# Binding the exposed strands of a DUF120 protein

How do you grip a surface where greasy side chains lie among charges and histidines? That is the problem posed by this site on a DUF120 domain-containing protein from the Brucella/Ochrobactrum group. A binder must cover the nonpolar patches while leaving polar groups either a partner or access to water.

The target sequence is: MIVFRGKISSGLGKHSELIIPGKKDLKNSPSDWPDRFAAGSLNVQITEYPSILQSSRKQLKALDQGLFPPTLVIPQNEIKNNSLRRKLFKPRRGTGQAWRATLHSNSLSMHVWVFRRIGSHMHDCIELISDKRIRENLNIRDQDEVHVVLHS

The starting minibinder, 76 residues long, is: MKISVDLPKGASPEEIEEAIKKEIEKRVSKDIEVQVNLFSSQEVYVVLKDKKTGNLKVLQFRLDDNGILELVKVIS

Predicted structure:
């Protein structure tokens, strides 16, 4: 298990246009993979890494490179986009990877998934997805300090 | 809470984590999985997982120069 410390962020952009496939749309998904995800996602700006990740600047690259094996790999063609523009042009980003995780805030915790795509430009930021609305479930706001525990 | 840990001189982060893990494993039930993440020479996170329920507890400790762990906070 790996612990990250960070702050809740509203993200940098427009509404998410990605559709992450649910359990019924994937073969060989884990039993705890949701049937569907709640709309939107939550970003965590990482402020502190464990020492074993700091020394080489491999931090989130360690996840992308498979040094911490993902729980689930989602092929690029299984990740859909609602934008008409994206449907007409080939996407730049590749395979999706998800890690089983727990989000901890204010003495509460919940099950979440860390989601990343190969080729991500999010160097110190992780995206959290869940079948529940995370902000409401944990009563958290932007800039709240949180801890994310990856399960390996 | 204070826990004394026998730390090897010049220990790597991984060796420090393993020494802390071994010491905490002595103090908890065998049904508890212990994982340790060192953040600095002084800041340590300990994750306790109940193997029966899957429930996690995250503890923040401070480590001093004498190898004493002091519980600072229960995160959740």
């Amino acid at each position: 298990m790996i612990v990250f410390r960070g702050k809740i962020s509203s993200g940098l952009g427009k509404h998410s246009e990605l559709i992450i496939p649910g359990k019924k749309d994937l073969k060989n998904s884990p039993s705890d993979w949701p049937d569907r995800f709640a709309a939107g996602s939550l970003n965590v700006q990482i402020t502190e890494y464990p020492s074993i990740l700091q020394s080489s600047r491999k931090q989130l690259k360690a996840l992308d490179q498979g040094l911490f094996p993902p729980t689930l790999v989602i092929p690029q063609n299984e990740i859909k986009n609602n934008s008409l523009r994206r449907k007409l042009f080939k996407p730049r980003r590749g395979t999706g990877q998800a890690w089983r995780a727990t989000l901890h805030s204010n003495s509460l915790s919940m099950h979440v998934w860390v989601f990343r795509r190969i080729g991500s430009h999010m160097h110190d930021c992780i995206e959290l997805i869940s079948d529940k609305r995370i902000r409401e479930n944990l009563n958290i706001r932007d800039q709240d300090e949180v801890h994310v525990v990856l399960h390996s | 809470m204070k826990i004394s840990v026998d730390l090897p001189k010049g220990a790597s982060p991984e060796e420090i984590e393993e020494a802390i893990k071994k010491e905490i494993e002595k103090r908890v039930s065998k049904d508890i999985e212990v994982q340790v993440n060192l953040f600095s020479s002084q800041e340590v996170y300990v994750v306790l997982k109940d193997k029966k329920t899957g429930n996690l507890k995250v503890l923040q400790f401070r480590l001093d120069d004498n190898g004493i762990l002091e519980l600072v906070k229960v995160i959740s």

Every structure and effect on binding here is a prediction model's presumably reasonable guess, and none is measured. Each variant is built on and compared with the incumbent, the best design so far. Edits are always to the binder.

## The central strands and the binder's tail

Q: Binder Q35 and V47, on adjacent strands, both touch target M1, and V47 also meets target V149. What follows from Q to I at position 35 with V to W at position 47?

A: Predicted affinity decreases sharply, and no reliable binding arrangement emerges. Tryptophan may be too bulky here, though the edits are not tested separately.

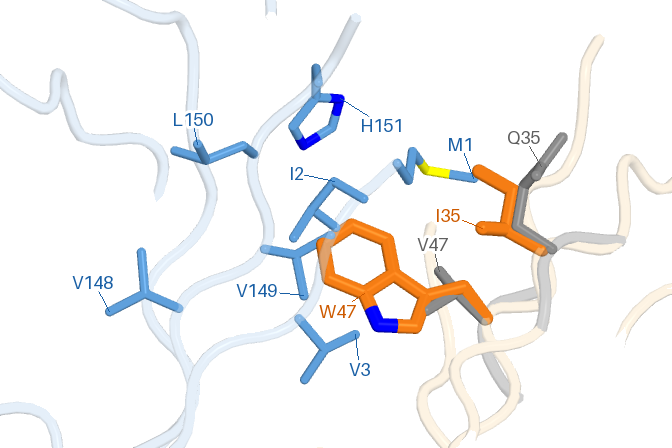
Binder W47 and I35 (orange) overlay the old side chains (gray) in the earlier pose, near target M1 and V149 (blue). Each close-up shows one of several predicted models, with close polar atoms joined by dashes; a bond that most other predictions lack is treated as absent in the text.

Q: Binder E14 touches target I52, L38 hydrogen-bonds through its backbone to target S51, F39 covers target V3 and E48 through P50, and Q60 grazes target R5. What about E to T at position 14, L to S at 38, F to Y at 39 and Q to D at 60?

A: The variant comes out far behind in the prediction, without a dependable placement. No single edit can be blamed.

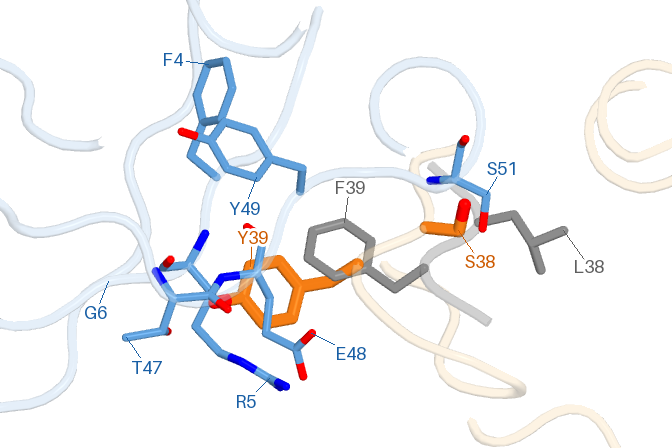
Binder Y39 and S38, overlaid on the earlier pose, near target E48, Y49 and S51.

Q: The binder's last residue, S76, hydrogen-bonds to target H104 and rests against target S107 and L108. What does S to T at position 76 do?

A: It is expected to reduce affinity greatly, and the docking becomes uncertain. Threonine keeps the hydroxyl, so its extra methyl may be the obstacle.

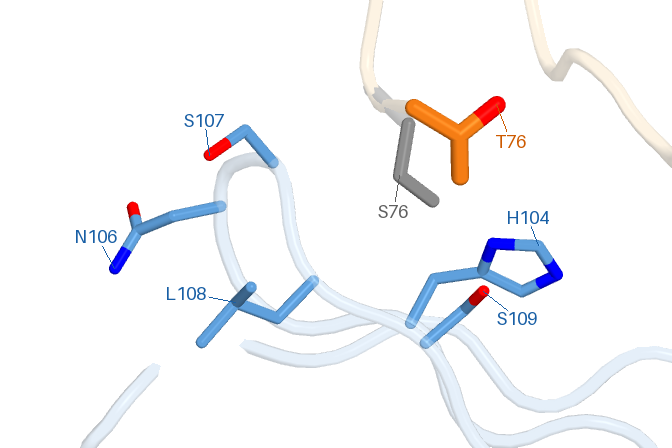
S to T at position 76, beside target H104, S107 and L108.

Q: And S to F at position 76, against the same neighbors?

A: This too is a far poorer predicted binder, with no clear pose. Both results suggest that the spot suits a very small side chain.

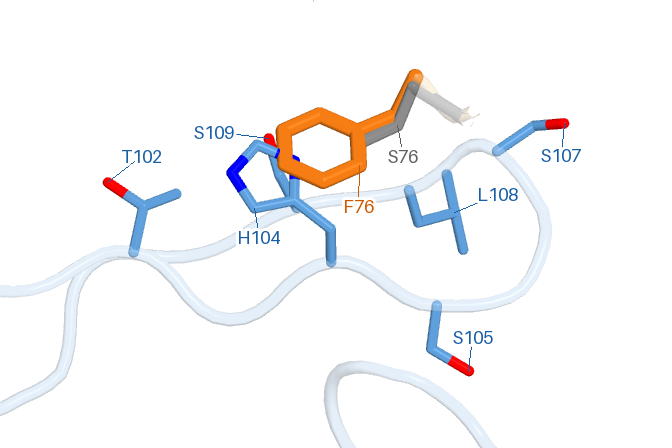
Binder F76, overlaid on the earlier pose, near target H104 and L108.

Q: Binder E43 forms a salt bridge with target R5, while binder E33, Q35 and V47 lie around target M1. How does E to D at positions 33 and 43 fare, with Q to E at 35 and V to L at 47?

A: Predicted affinity is about unchanged. E35 hydrogen-bonds to the backbone of target M1, and L47 trades target V149 for V3. D43 loses the salt bridge and sits near the like-charged target E48, while some packing elsewhere disappears. Gains and losses may cancel, and the incumbent stays.

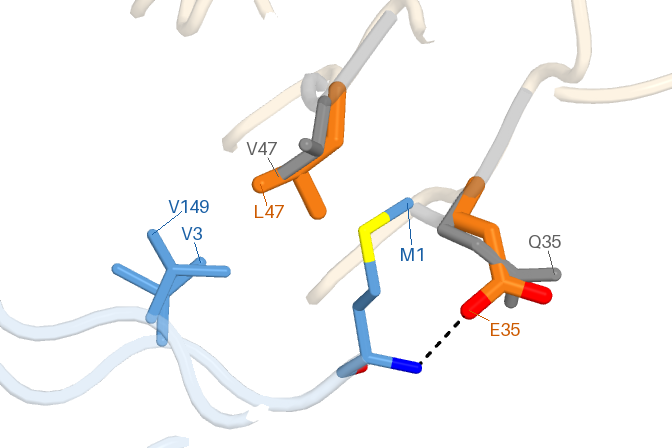
New binder residues L47 and E35, with target M1, V3 and V149.

Q: What about Q to R at position 35 alone, where glutamine leans on target M1?

A: The prediction is roughly level, so the edit is not kept. Arginine leans on the same methionine, suggesting that this contact does not require glutamine.

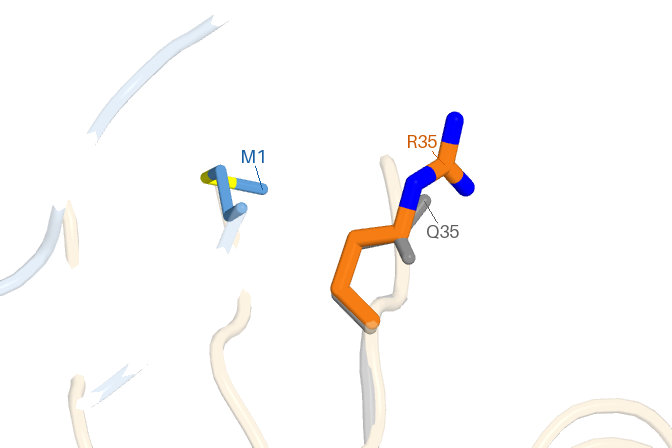
Q to R at position 35, beside target M1.

## Around the rim of the site

Q: Binder E14 rests on target I52, and E43 pairs with target R5. What comes of E to I at position 14 with E to W at position 43?

A: The modelled interface deteriorates badly, leaving no trustworthy pose. The earlier D43 variant tolerates losing the salt bridge, so tryptophan's bulk or the helix edit at 14 may matter more.

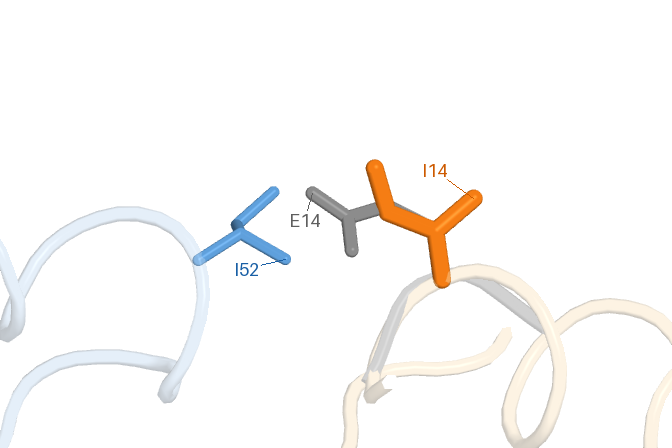
Binder I14, overlaid on the earlier pose, near target I52.

Q: Binder L56 contacts target M1, V149 and H151, and I75 contacts target H147. What happens with L to F at position 56 and I to M at position 75?

A: Predicted affinity decreases steeply, and the binder finds no definite seat. The ring may crowd its neighbors, or flexible methionine may replace isoleucine poorly.

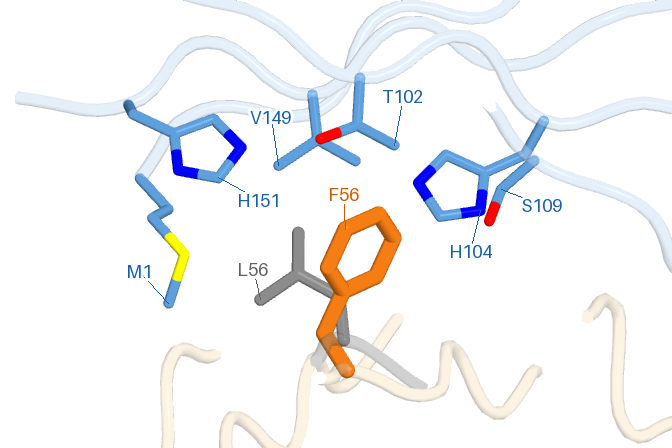
Binder F56, overlaid on the earlier pose, near target M1, V149 and H151.

Q: Binder L38 holds target S51 through backbone hydrogen bonds. Does L to Y at position 38 matter?

A: It makes a much poorer predicted binder, of uncertain placement. Tyrosine offers the same backbone atoms, but its ring may push them out of alignment.

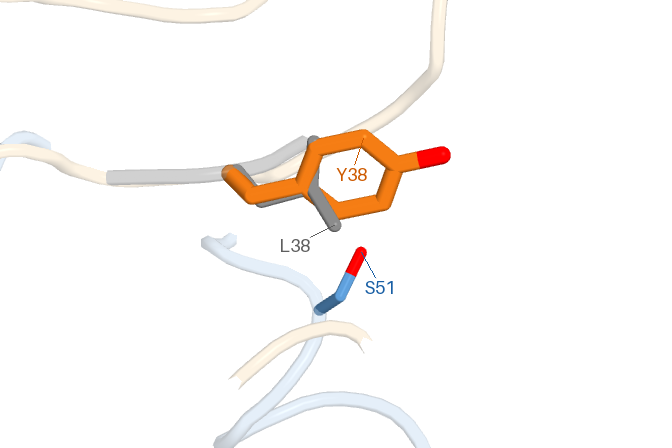
Binder Y38, overlaid on the earlier pose, near target S51.

Q: In the adjoining binder loop, F39 lies over target V3, E48, Y49 and P50. What does F to M at position 39 bring?

A: The modelled interface deteriorates severely, with no convincing docking. In this incumbent at least, the loop may depend on the ring's broad, rigid surface.

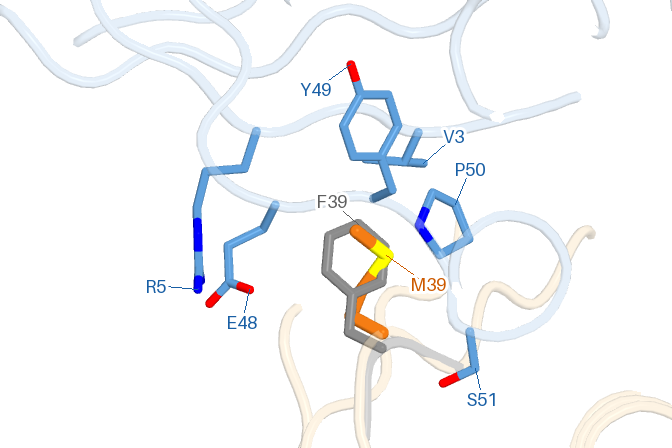
Binder M39, overlaid on the earlier pose, near target V3, Y49 and P50.

Q: Binder L56 reaches target M1, V149 and H151. How about L to V at position 56?

A: Predicted affinity increases, and this variant becomes the incumbent. V56 touches target H104 and H151, binder E33 and K49 settle against target M1, and S76 adds packing against target H104. The shorter side chain, which favors strands, may let the surfaces sit closer.

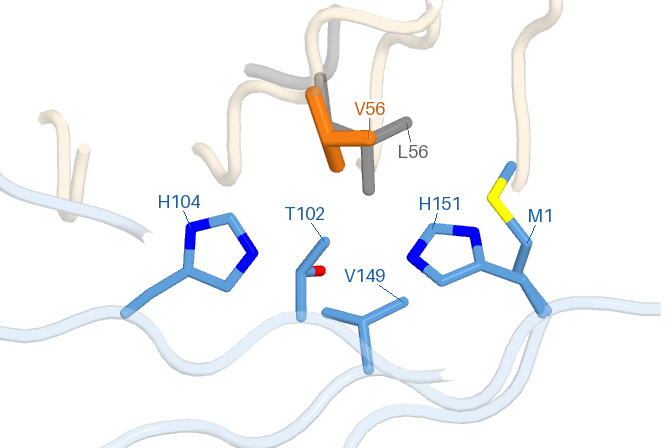
L to V at position 56, among target M1, H104, V149 and H151.

## Across the face of the sheet

Q: Binder N37 and L38 hydrogen-bond to target V3 and S51 respectively, while E17 and S40 brush target I52 and S51. What results from E to K at position 17, N to T at 37, L to Y at 38 and S to G at 40?

A: The set is expected to reduce affinity greatly, and yields no reliable complex. Y38, already damaging alone in an earlier prediction, could be enough to explain it.

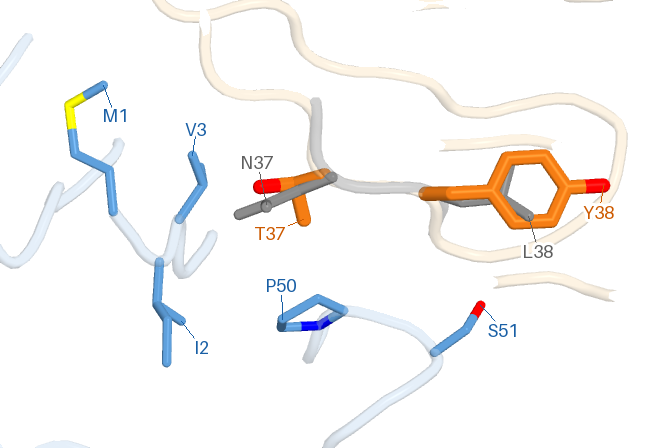
Binder T37 and Y38, overlaid on the earlier pose, near target V3 and S51.

Q: Binder E43 and Y45 engage target R5, Y45 and I75 meet target H147, and S76 bonds to target H104. What about E to Q at position 43, Y to F at 45, I to S at 75 and S to Y at 76?

A: This comes out far behind in the prediction, its pose unresolved. The edits remove a charge and Y45's hydroxyl, shrink position 75 and enlarge the sensitive position 76. Any could contribute.

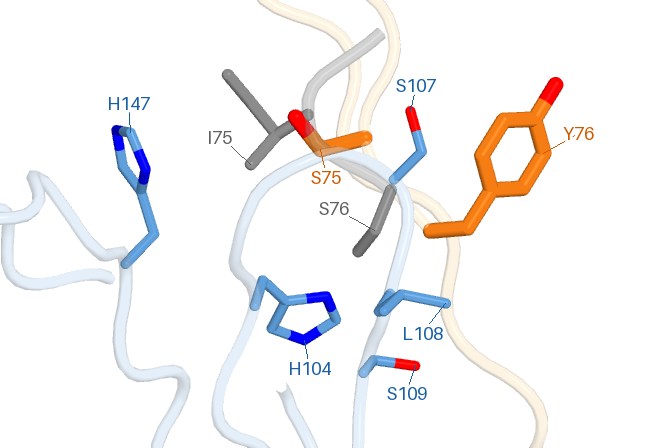
Binder Y76 and S75, overlaid on the earlier pose, near target H104, S107 and H147.

Q: Binder E33 now touches target M1. What is the effect of E to R at position 33?

A: Predicted affinity decreases markedly, and no firm placement remains. Repulsion from the target's amino terminus or binder K49 is possible, but no modelled contact establishes it.

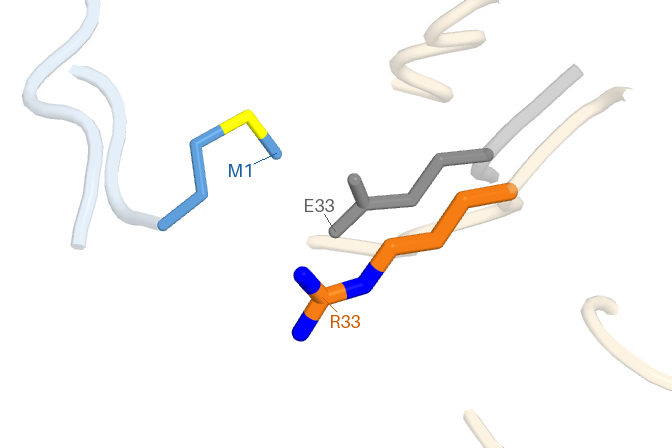
E to R at position 33, beside target M1.

Q: Binder V58 touches target H104. What changes with V to L at position 58?

A: The modelled interface improves, and L58 joins V56 in the incumbent. Leucine keeps target H104 and also reaches target V3, H147 and V149, probably filling space that valine leaves open. Elsewhere, S76 gains a hydrogen bond to the backbone of target L108, while F39 loses its backbone bond to target Q54.

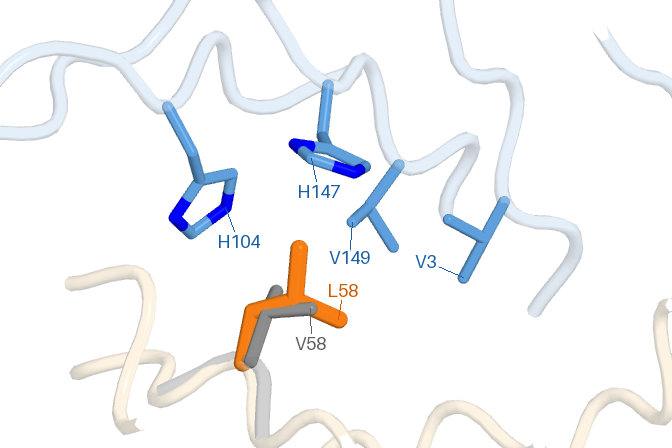
V to L at position 58, among target V3, H104, H147 and V149.

Q: Binder N37 hydrogen-bonds to the backbone of target M1 and V3, and V56 now meets target T102, H104 and H151. How do N to L at position 37 and V to Y at position 56 fare?

A: Together they make a far poorer predicted binder. Y56 gains a hydrogen bond to target H104, but L37 retains only packing against target V3, which binder Y45 no longer touches. Losing asparagine's hydrogen bonds is a plausible cause, as is bulk at 56.

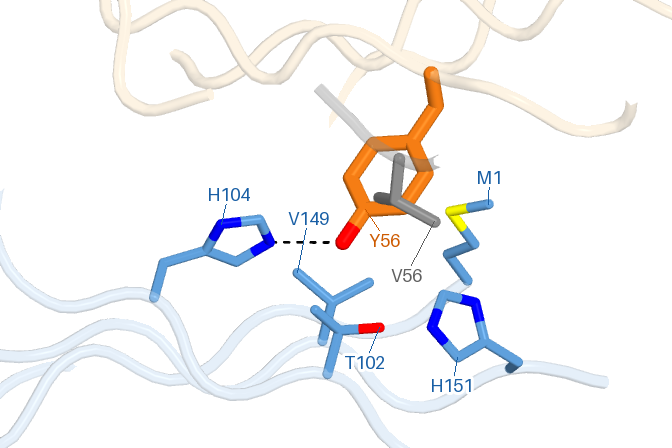
V to Y at position 56, among target M1, H104, V149 and H151.

## The binder's loop and its surroundings

Q: Neither V36, in a binder strand, nor S41, in the following loop, steadily contacts the target. What do V to A at position 36 and S to K at position 41 do?

A: The pair is expected to enhance affinity, and both are carried forward. Neither new residue makes steady contact, but binder S40 gains hydrogen bonds to target E48, while N37 loses its bond to target M1. The effect seems indirect, perhaps through a shift of the loop.

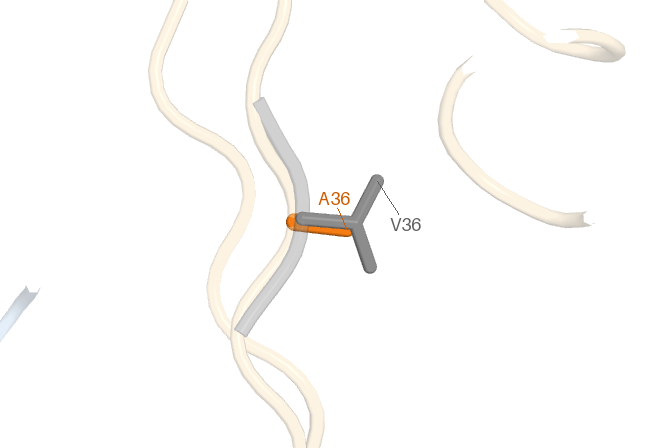
V to A at position 36, with no target residue close enough to draw.

Q: E17, on the binder's helix, only skims target I52. What about E to M at position 17?

A: The variant comes out behind in the prediction. Methionine does nestle against target I52, and N37 regains its bond to target M1. However, binder P13 and N37 lose packing against target S51 and P50 respectively, and S40's backbone releases target E48. The local gain may tilt the binder away from its other contacts.

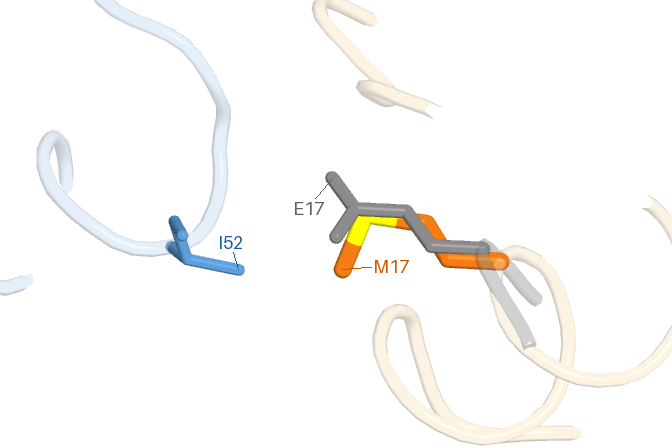
E to M at position 17, beside target I52.

Q: Binder E33 and Q35 touch target M1, F39 covers target V3 and E48 through P50, and G54 grazes target H111. What comes of E to D at position 33, Q to G at 35, F to M at 39 and G to Y at 54?

A: Predicted affinity increases, and all four edits are kept. M39 covers target E48 through P50, and its backbone hydrogen-bonds to target S51 and Q54. D33 and G35 scarcely reach target M1, and Y54 has no steady partner. N37 recovers its bond to target M1, although S40 lets go of target E48 and V56 leaves target H104. Since M39 alone fares badly in the starting design, its effect apparently depends on the surrounding edits.

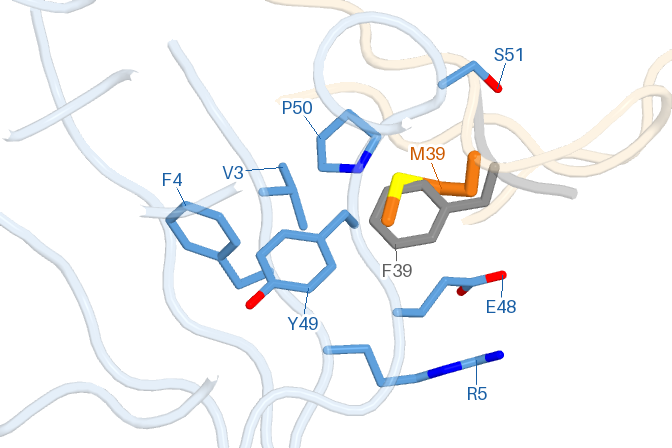
F to M at position 39, near target E48, Y49, P50 and S51.

## What this target wants

That last variant is the best overall, and a far better predicted binder than the start. It carries D33, G35, A36, M39, K41, Y54, V56 and L58.

Its sequence is: MKISVDLPKGASPEEIEEAIKKEIEKRVSKDIDVGANLMSKQEVYVVLKDKKTYNVKLLQFRLDDNGILELVKVIS

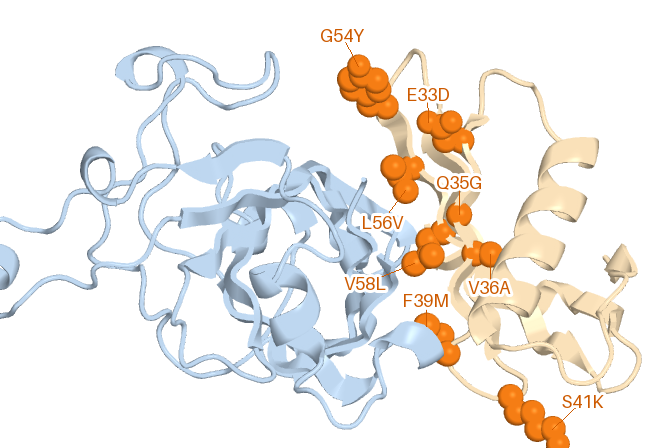
The final complex, with the target pale blue, the binder pale orange and side chains that differ from the start as orange spheres.

The predictions favor medium-sized nonpolar side chains across the binder's sheet: V47 against target M1 and V149, a compact valine at 56, and a leucine at 58 spanning target V3, H104, H147 and V149. Polar contacts frame this patch. Binder N37 bonds to the target's backbone, the backbone at 38 and 39 holds target S51, E43 and Y45 engage target R5, and a small serine at 76 meets target H104. Position 39 suits a hydrophobic side chain, with the choice of phenylalanine or methionine depending on context.

The predictions disfavor enlarging S76, or placing tyrosine at 38, arginine at 33 or methionine at 17. Aromatic rings at 43, 47 and 56 also look risky, although they are seen only alongside other edits.